Reading substitutions in a minibinder against PqqD

The target is the pyrroloquinoline quinone biosynthesis peptide chaperone PqqD from Rhodospirillales: MRRAVGPAGRAAPRLCRARQHPARRLRARGAAVSAAPEAAPSRPRLAPGSRMRWDEARQSWVVLAPERVILLDETAHEIVRRCDGTATVAEIVADLARSFEADPGEVEGDVLALIDDLTAKRILAP

The starting binder is an 84-residue minibinder: ESAVERARRVLEILMSPEVPLSIEIQIDFLEIWIENEKNPEVLKLLLEFAKSQKEKVKSYAKEYKELEELAKKRIEEVKAELAQ

The predicted pose of the binder on its target:
Amino acid sequence: MRRAVGPAGRAAPRLCRARQHPARRLRARGAAVSAAPEAAPSRPRLAPGSRMRWDEARQSWVVLAPERVILLDETAHEIVRRCDGTATVAEIVADLARSFEADPGEVEGDVLALIDDLTAKRILAP
Amino acid sequence: ESAVERARRVLEILMSPEVPLSIEIQIDFLEIWIENEKNPEVLKLLLEFAKSQKEKVKSYAKEYKELEELAKKRIEEVKAELAQ
């Protein structure tokens, strides 16, 4: 059994390994010029021209925006649905870490990477 | 590359069999795009696309007609804003 090594789903699911539309995964995320630690915390939300929808044909969530369709797997969906403009990134990370019994540091890395990428694409707003 | 050229490429990808979105999602995508587009030349392209799809996809002709009407309305709104 891969449990020690085994199924890590017990205590630390692999959050945020979501793959988006193939074209998206090829885009280099610009080094966030500075996720500078002194920046005021943002409360990310879907940009006004973005909507999340369930696609019956694909059996998955997608985000629709002008000129873009982003395919979300389950992990990305869990992150994006919490981006409602009321929670800071830190609060989103804490909630995900509790909900999935995952290490907050690992969750933070994955959440920041997705939010940075979607913000650069104007899917999310800070 | 011009905004119209980029938009045409997006529409070509939308129609591609390698990106199998349901028709309902395609219509939702076009609605969102038309609602938020600020370039009147792109809106004209979307209008013509909706007209074409209305003829090609008869089972969704009503929905594509609604997109056509929305695009016409958006074109007038954007032109009025630019005249300001």
């Amino acid at each position: 059994m891969r449990r020690a090594v085994g199924p890590a789903g017990r205590a630390a699911p692999r959050l945020c390994r979501a793959r988006q539309h193939p074209a998206r995964r090829l885009r280099a995320r610009g080094a966030a010029v500075s996720a500078a630690p002194e920046a005021a915390p943002s409360r990310p939300r879907l940009a006004p021209g973005s909507r999340m929808r369930w696609d019956e044909a694909r059996q998955s969530w997608v985000v629709l925006a002008p000129e873009r369709v982003i395919l979300l797997d389950e992990t990305a969906h869990e992150i994006v649905r919490r981006c409602d403009g009321t929670a800071t990134v830190a609060e989103i990370v804490a909630d995900l870490a509790r909900s999935f019994e995952a290490d907050p540091g690992e969750v933070e890395g994955d959440v920041l990477a997705l939010i940075d990428d979607l913000t650069a694409k104007r899917i999310l707003a800070p | 590359e011009s905004a119209v050229e980029r938009a045409r490429r997006v529409l070509e990808i939308l129609m591609s069999p390698e990106v199998p979105l349901s028709i309902e999602i395609q219509i939702d995508f076009l609605e969102i795009w038309i609602e938020n587009e600020k370039n009147p030349e792109v809106l004209k392209l979307l209008l013509e696309f909706a007209k074409s799809q209305k003829e090609k996809v008869k089972s969704y002709a009503k929905e594509y007609k609604e997109l056509e009407e929305l695009a016409k309305k958006r074109i007038e709104e954007v032109k009025a804003e630019l005249a300001q």

The site is a patch of target strands and loops where nonpolar L64, A65, P66 and V69 lie among charged R51, R53, D55 and E67. The binder meets it with its first two helices and the loop between them. Structures and outcomes here all express a computer model's view of the interface, and none was measured. Each design is compared with the template, the best design so far.

Binder I13, in the first helix, has no steady contact with the target. Were the binder to carry I13E, how would it fare against the starting template?

Prediction: Likely better, and I13E is kept. The binder shifts, and the glutamate just grazes target R3 and A4. Such faint contacts do little to explain the gain.

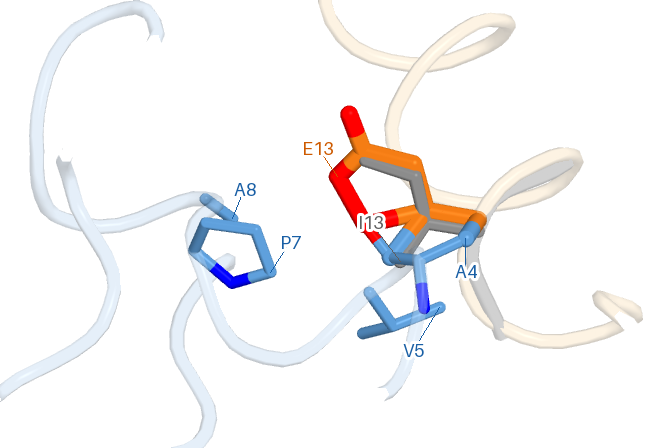
I13E near target A4, V5, P7 and A8, with the old binder laid onto the new pose, the old side chain gray, the new one orange and target residues blue. Only one of the repeated predictions is pictured each time, with dashes for its possible hydrogen bonds; the text follows the consensus of the predictions, so the two can differ.

Binder L21, in the loop after the first helix, rests against target V69. Does L21D improve binding?

Prediction: No, modelled binding is far worse. The binder can no longer be placed reliably on the target. A short, charged aspartate is probably a poor cover for the nonpolar valine.

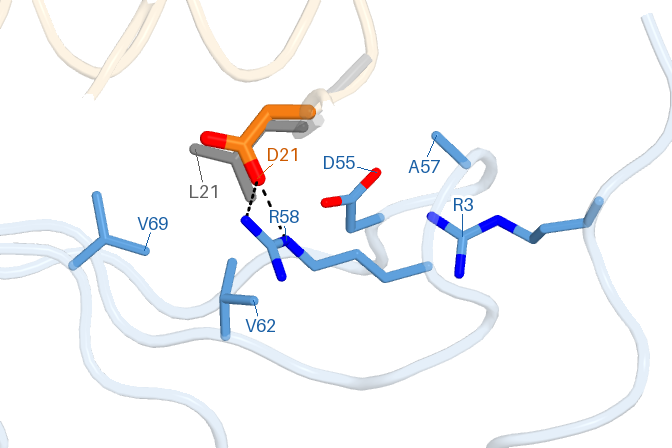
L21D with target D55, R58, V62 and V69.

Binder P20, in the same loop, brushes target D55 and R58, while I32 in the second helix lies against target R51, L64, A65 and P66. What consequence does P20G + I32V have for binding?

Prediction: Binding is expected to strengthen, and both join the template. G20 skims R58, and V32 keeps every partner but P66. The pose shifts, moving binder I25 from target L64 to V62. A more flexible loop or a smaller side chain may let the binder settle better, but their effects cannot be separated.

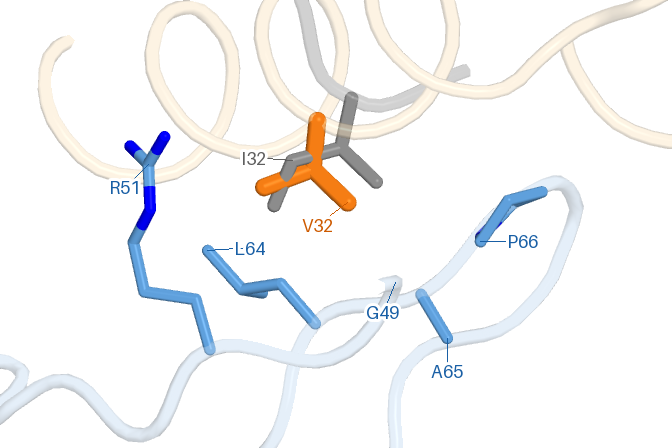
I32V with target G49, R51, L64, A65 and P66.

Binder F29, in the second helix, lies across target E67, R68 and V69. What does F29Y do to affinity?

Prediction: It sharply lowers predicted affinity, and no dependable pose emerges. Tyrosine adds only a hydroxyl, so this spot may lack either the room or a hydrogen-bond partner for it.

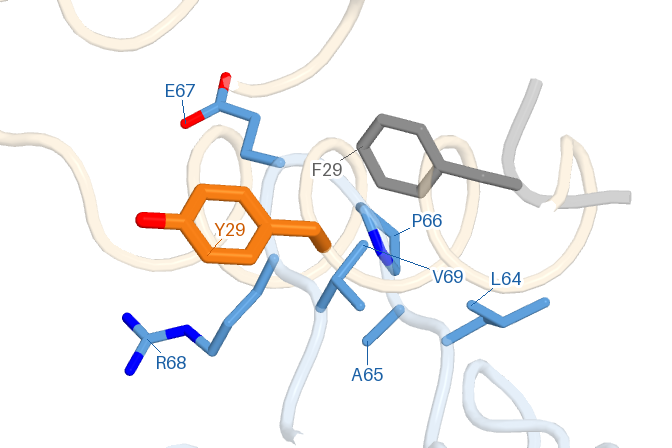
F29Y laid onto the earlier pose, with target L64 through V69.

Binder K56, in the third helix, makes no lasting target contact. With K56E, does the binder become less sticky?

Prediction: No, it is modelled as about equally sticky, and the template keeps K56. The glutamate also finds no partner, which is probably why reversing the charge matters little.

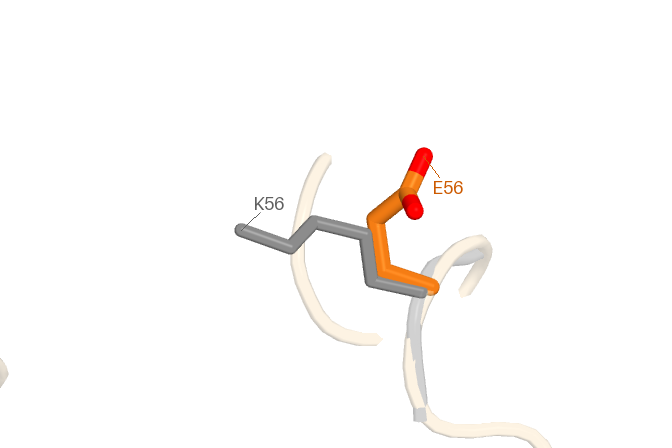
K56E with the old binder laid onto the new pose and no target residue near enough to draw.

Binder L14, in the first helix, and L21, in the loop, both press on target V69. How would a binder carrying L14I + L21F compare with the template?

Prediction: Likely better, and both are carried forward. I14 stays on V69, while F21 spans target R58, V69 and L71. Binder S22 gains a backbone hydrogen bond to target D55, and binder I25 leaves target V62. The ring's broader nonpolar surface plausibly helps, though neither substitution is tested alone.

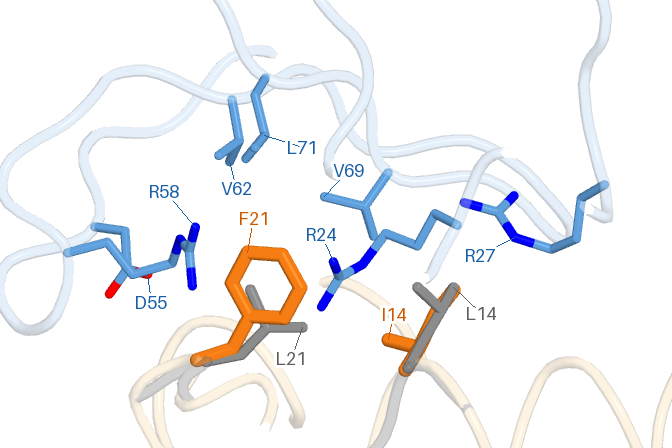
L14I + L21F with target R27, D55, R58, V69 and L71, the old binder laid onto the new pose.

In this template, binder E13 has no steady target partner. Does E13K improve binding?

Prediction: No, the computed effect is roughly neutral, and E13 stays. Lysine makes no lasting contact either. Since both charges serve, the earlier gain may owe more to replacing an exposed isoleucine with a polar residue than to negative charge.

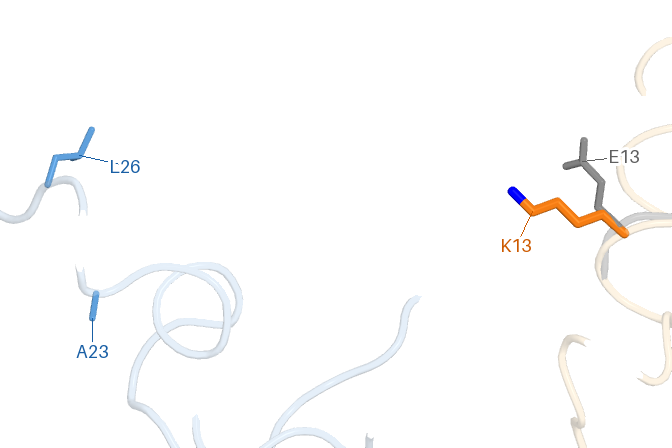
E13K with target A23 and L26.

Binder F29 covers target E67, R68 and V69, and E35, farther along the second helix, forms a salt bridge with target R51. What follows for binding from F29Q + E35K?

Prediction: Binding is expected to become much weaker. Q29 touches target L64 and V69 and hydrogen-bonds to the backbone of A65, while K35 puts a positive charge beside R51. Binder N36 picks up target P66, and binder S22 loses its backbone bond to target D55. Both the missing ring and the charge repulsion could contribute.

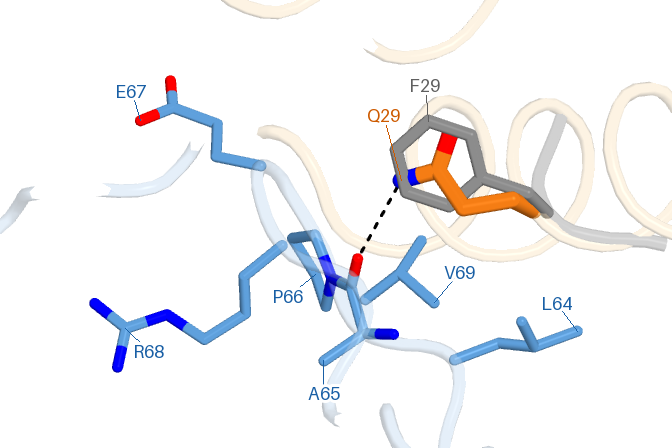
F29Q with target L64 through V69.

Binder I14 sits against target V69, and binder E35 pairs with target R51. What does I14F + E35Y do to affinity?

Prediction: It lowers modelled affinity. F14 still meets V69 and binder N36 gains target P66, but Y35 has no steady contact. The lost salt bridge or the extra bulk at position 14 might be responsible.

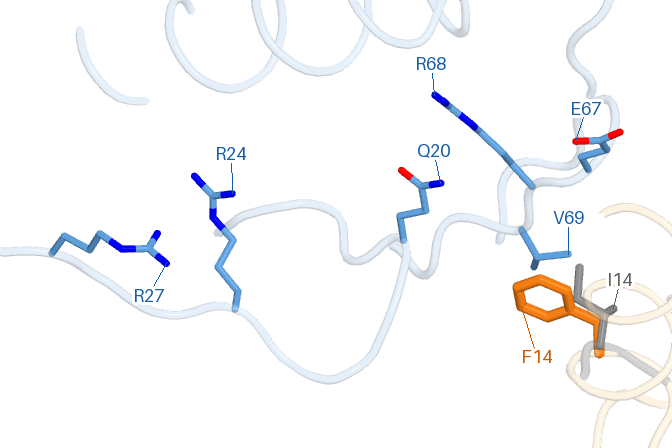
I14F with target R24, R27, E67, R68 and V69.

Binder E31, in the second helix, also forms a salt bridge with target R51, while E37, in the following loop, sits near the like charge of target E67. Does E31D + E37F make the binder less sticky?

Prediction: No, it is predicted to be about as sticky, so the template stands. D31 keeps the bridge, F37 rests on target P66 and E67, and binder V32 also reaches P66. Trading repulsion for packing looks helpful, so the contacts leave the lack of gain unexplained.

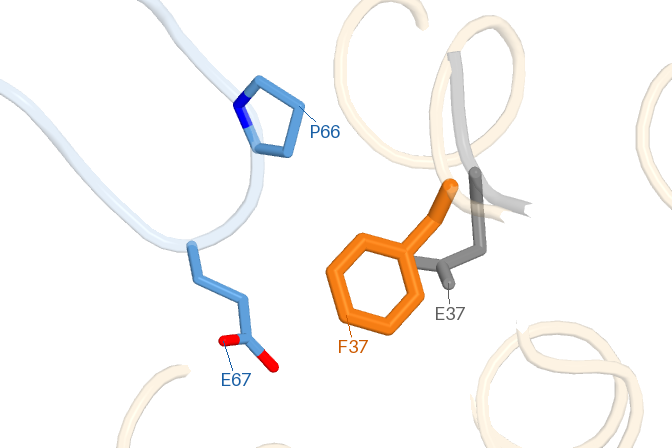
E37F with target P66 and E67.

The template thus retains binder E31 and its bridge to target R51. Were the binder to carry E31S, how would it fare?

Prediction: Likely on par with the template, which is unchanged. Serine hardly reaches R51, and binder N36 gains target P66. This bridge seems dispensable, perhaps because binder E35 still pairs with the same arginine.

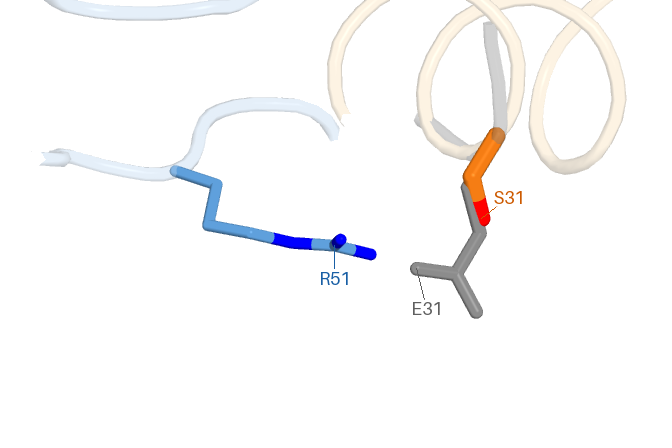
E31S with target R51.

Binder G20 lightly touches target D55, A57 and R58, and N36, at the end of the second helix, rests on target G49. Does G20H + N36D improve binding?

Prediction: No, it makes predicted binding far worse. H20 keeps the same faint contacts, and D36 moves to target P66. Binder W33 loses P66 and E35 loses its bridge to target R51, although binder V32 and D28, respectively, take up those partners. The helix end may be seated less well, or the loop may need glycine's flexibility.

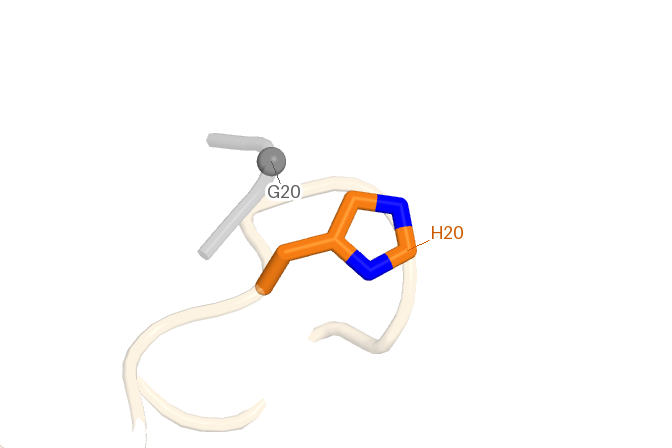
G20H with the old binder laid onto the new pose and no target residue within drawing range.

Binder F21 lies over target R58, V69 and L71, and binder E31 pairs with target R51. What consequence does F21K + E31D have for binding?

Prediction: Computed binding becomes much weaker, with no trustworthy placement on the target. Lysine is the likelier cause, since E31D is tolerated alongside E37F. It replaces a nonpolar ring and would bring positive charge toward R58.

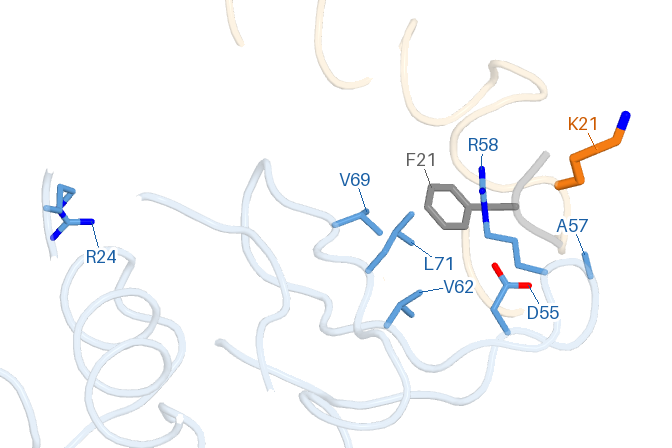
F21K with target D55, R58, V62, V69 and L71.

Binder A7, in the first helix, grazes target E67, while V32 nestles against target R51, L64 and A65. What does A7T + V32G do to affinity?

Prediction: Expected affinity falls. T7 has no steady contact, and G32 only brushes target R51 and P66. The pose shifts: binder V10, E31 and W33 lose contacts with target E67, R51 and P66, respectively, while binder I25 gains target L64 and D28 bonds to R51. Glycine probably leaves a gap and destabilizes the helix, though T7 may contribute.

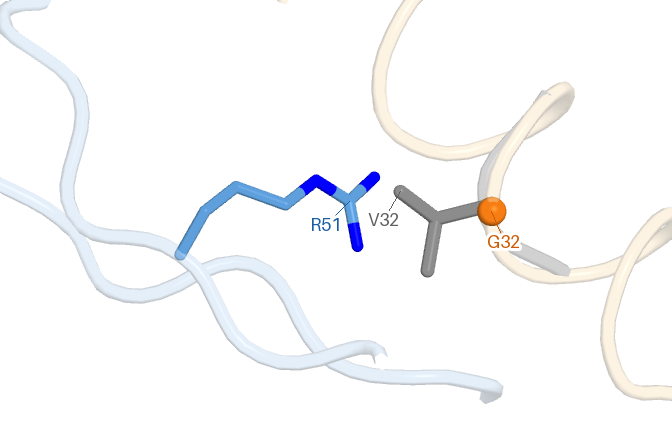
V32G with target R51, the old binder laid onto the new pose.

Binder E35 still forms its salt bridge with target R51. With E35D, does the binder become less sticky?

Prediction: No, modelled stickiness is about the same, and E35 stays. The shorter aspartate loses the bridge, but binder D28 gains one to R51 and N36 meets target P66. Neighboring acids appear able to cover for one another.

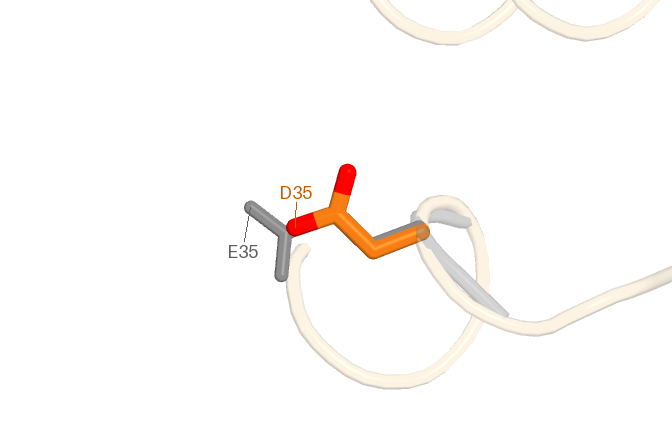
E35D with the old binder laid onto the new pose and no target residue close enough to show.

Binder S22, in the first loop, makes side-chain and backbone hydrogen bonds with target D55, and D28, in the second helix, forms a salt bridge with target R53. How would S22K + D28Q fare against the template?

Prediction: Likely worse. K22 leans on target A57 instead of bonding to D55, while Q28 touches and hydrogen-bonds to R53 without a charge pair. Either lost interaction could account for the decline.

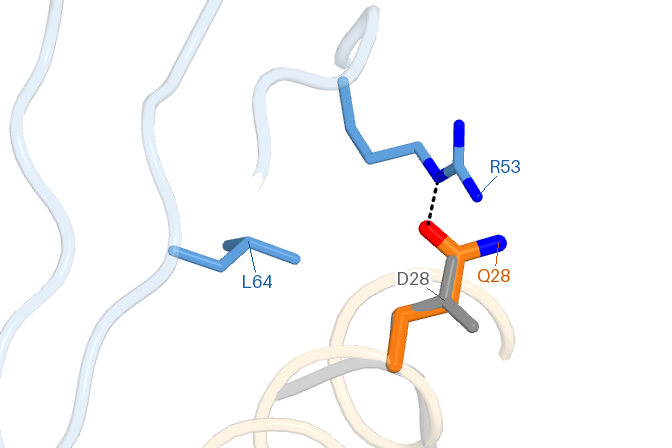
D28Q with target R53 and L64, the old binder laid onto the new pose.

The best design overall carries I13E + L14I + P20G + L21F + I32V. Its interface is modelled with confidence, and it is predicted to bind far better than the starting binder.

Its sequence is: ESAVERARRVLEEIMSPEVGFSIEIQIDFLEVWIENEKNPEVLKLLLEFAKSQKEKVKSYAKEYKELEELAKKRIEEVKAELAQ

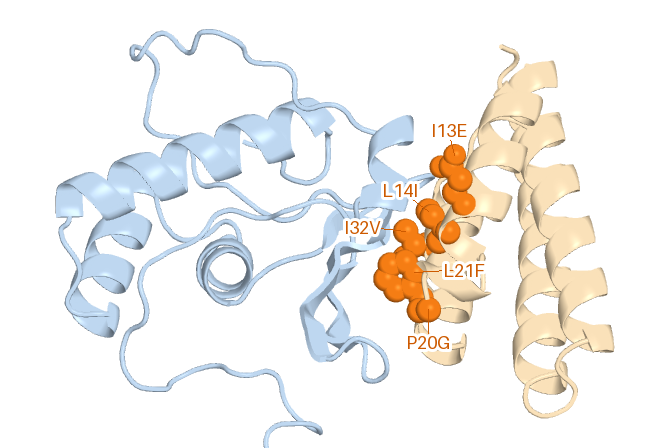
The whole final complex, with the target pale blue, the binder pale orange and side chains that differ from the start as orange spheres.

The predictions favor nonpolar cover for target V69, supplied by binder I14, F21 and F29, with F21 extending to target R58 and L71. Next to this cluster, they favor a compact nonpolar side chain such as valine at binder position 32, against target L64 and A65. Binder V10, I25 and W33 add packing and R6 pairs with target E67, but these are never varied.

Around that core, the favored design has a polar residue at binder position 13, glycine at 20, serine at 22 for target D55 and an acid at 28 for target R53, although the evidence for the last three comes from paired substitutions. Binder E31 and E35 both pair with target R51, and either bridge alone seems expendable.

Above all, the predictions advise against a charge at binder position 21 or a polar group at 29, even tyrosine's hydroxyl. With less certainty about the individual cause, they also disfavor the designs with phenylalanine at 14, histidine at 20, glycine at 32, lysine or tyrosine at 35, or aspartate at 36.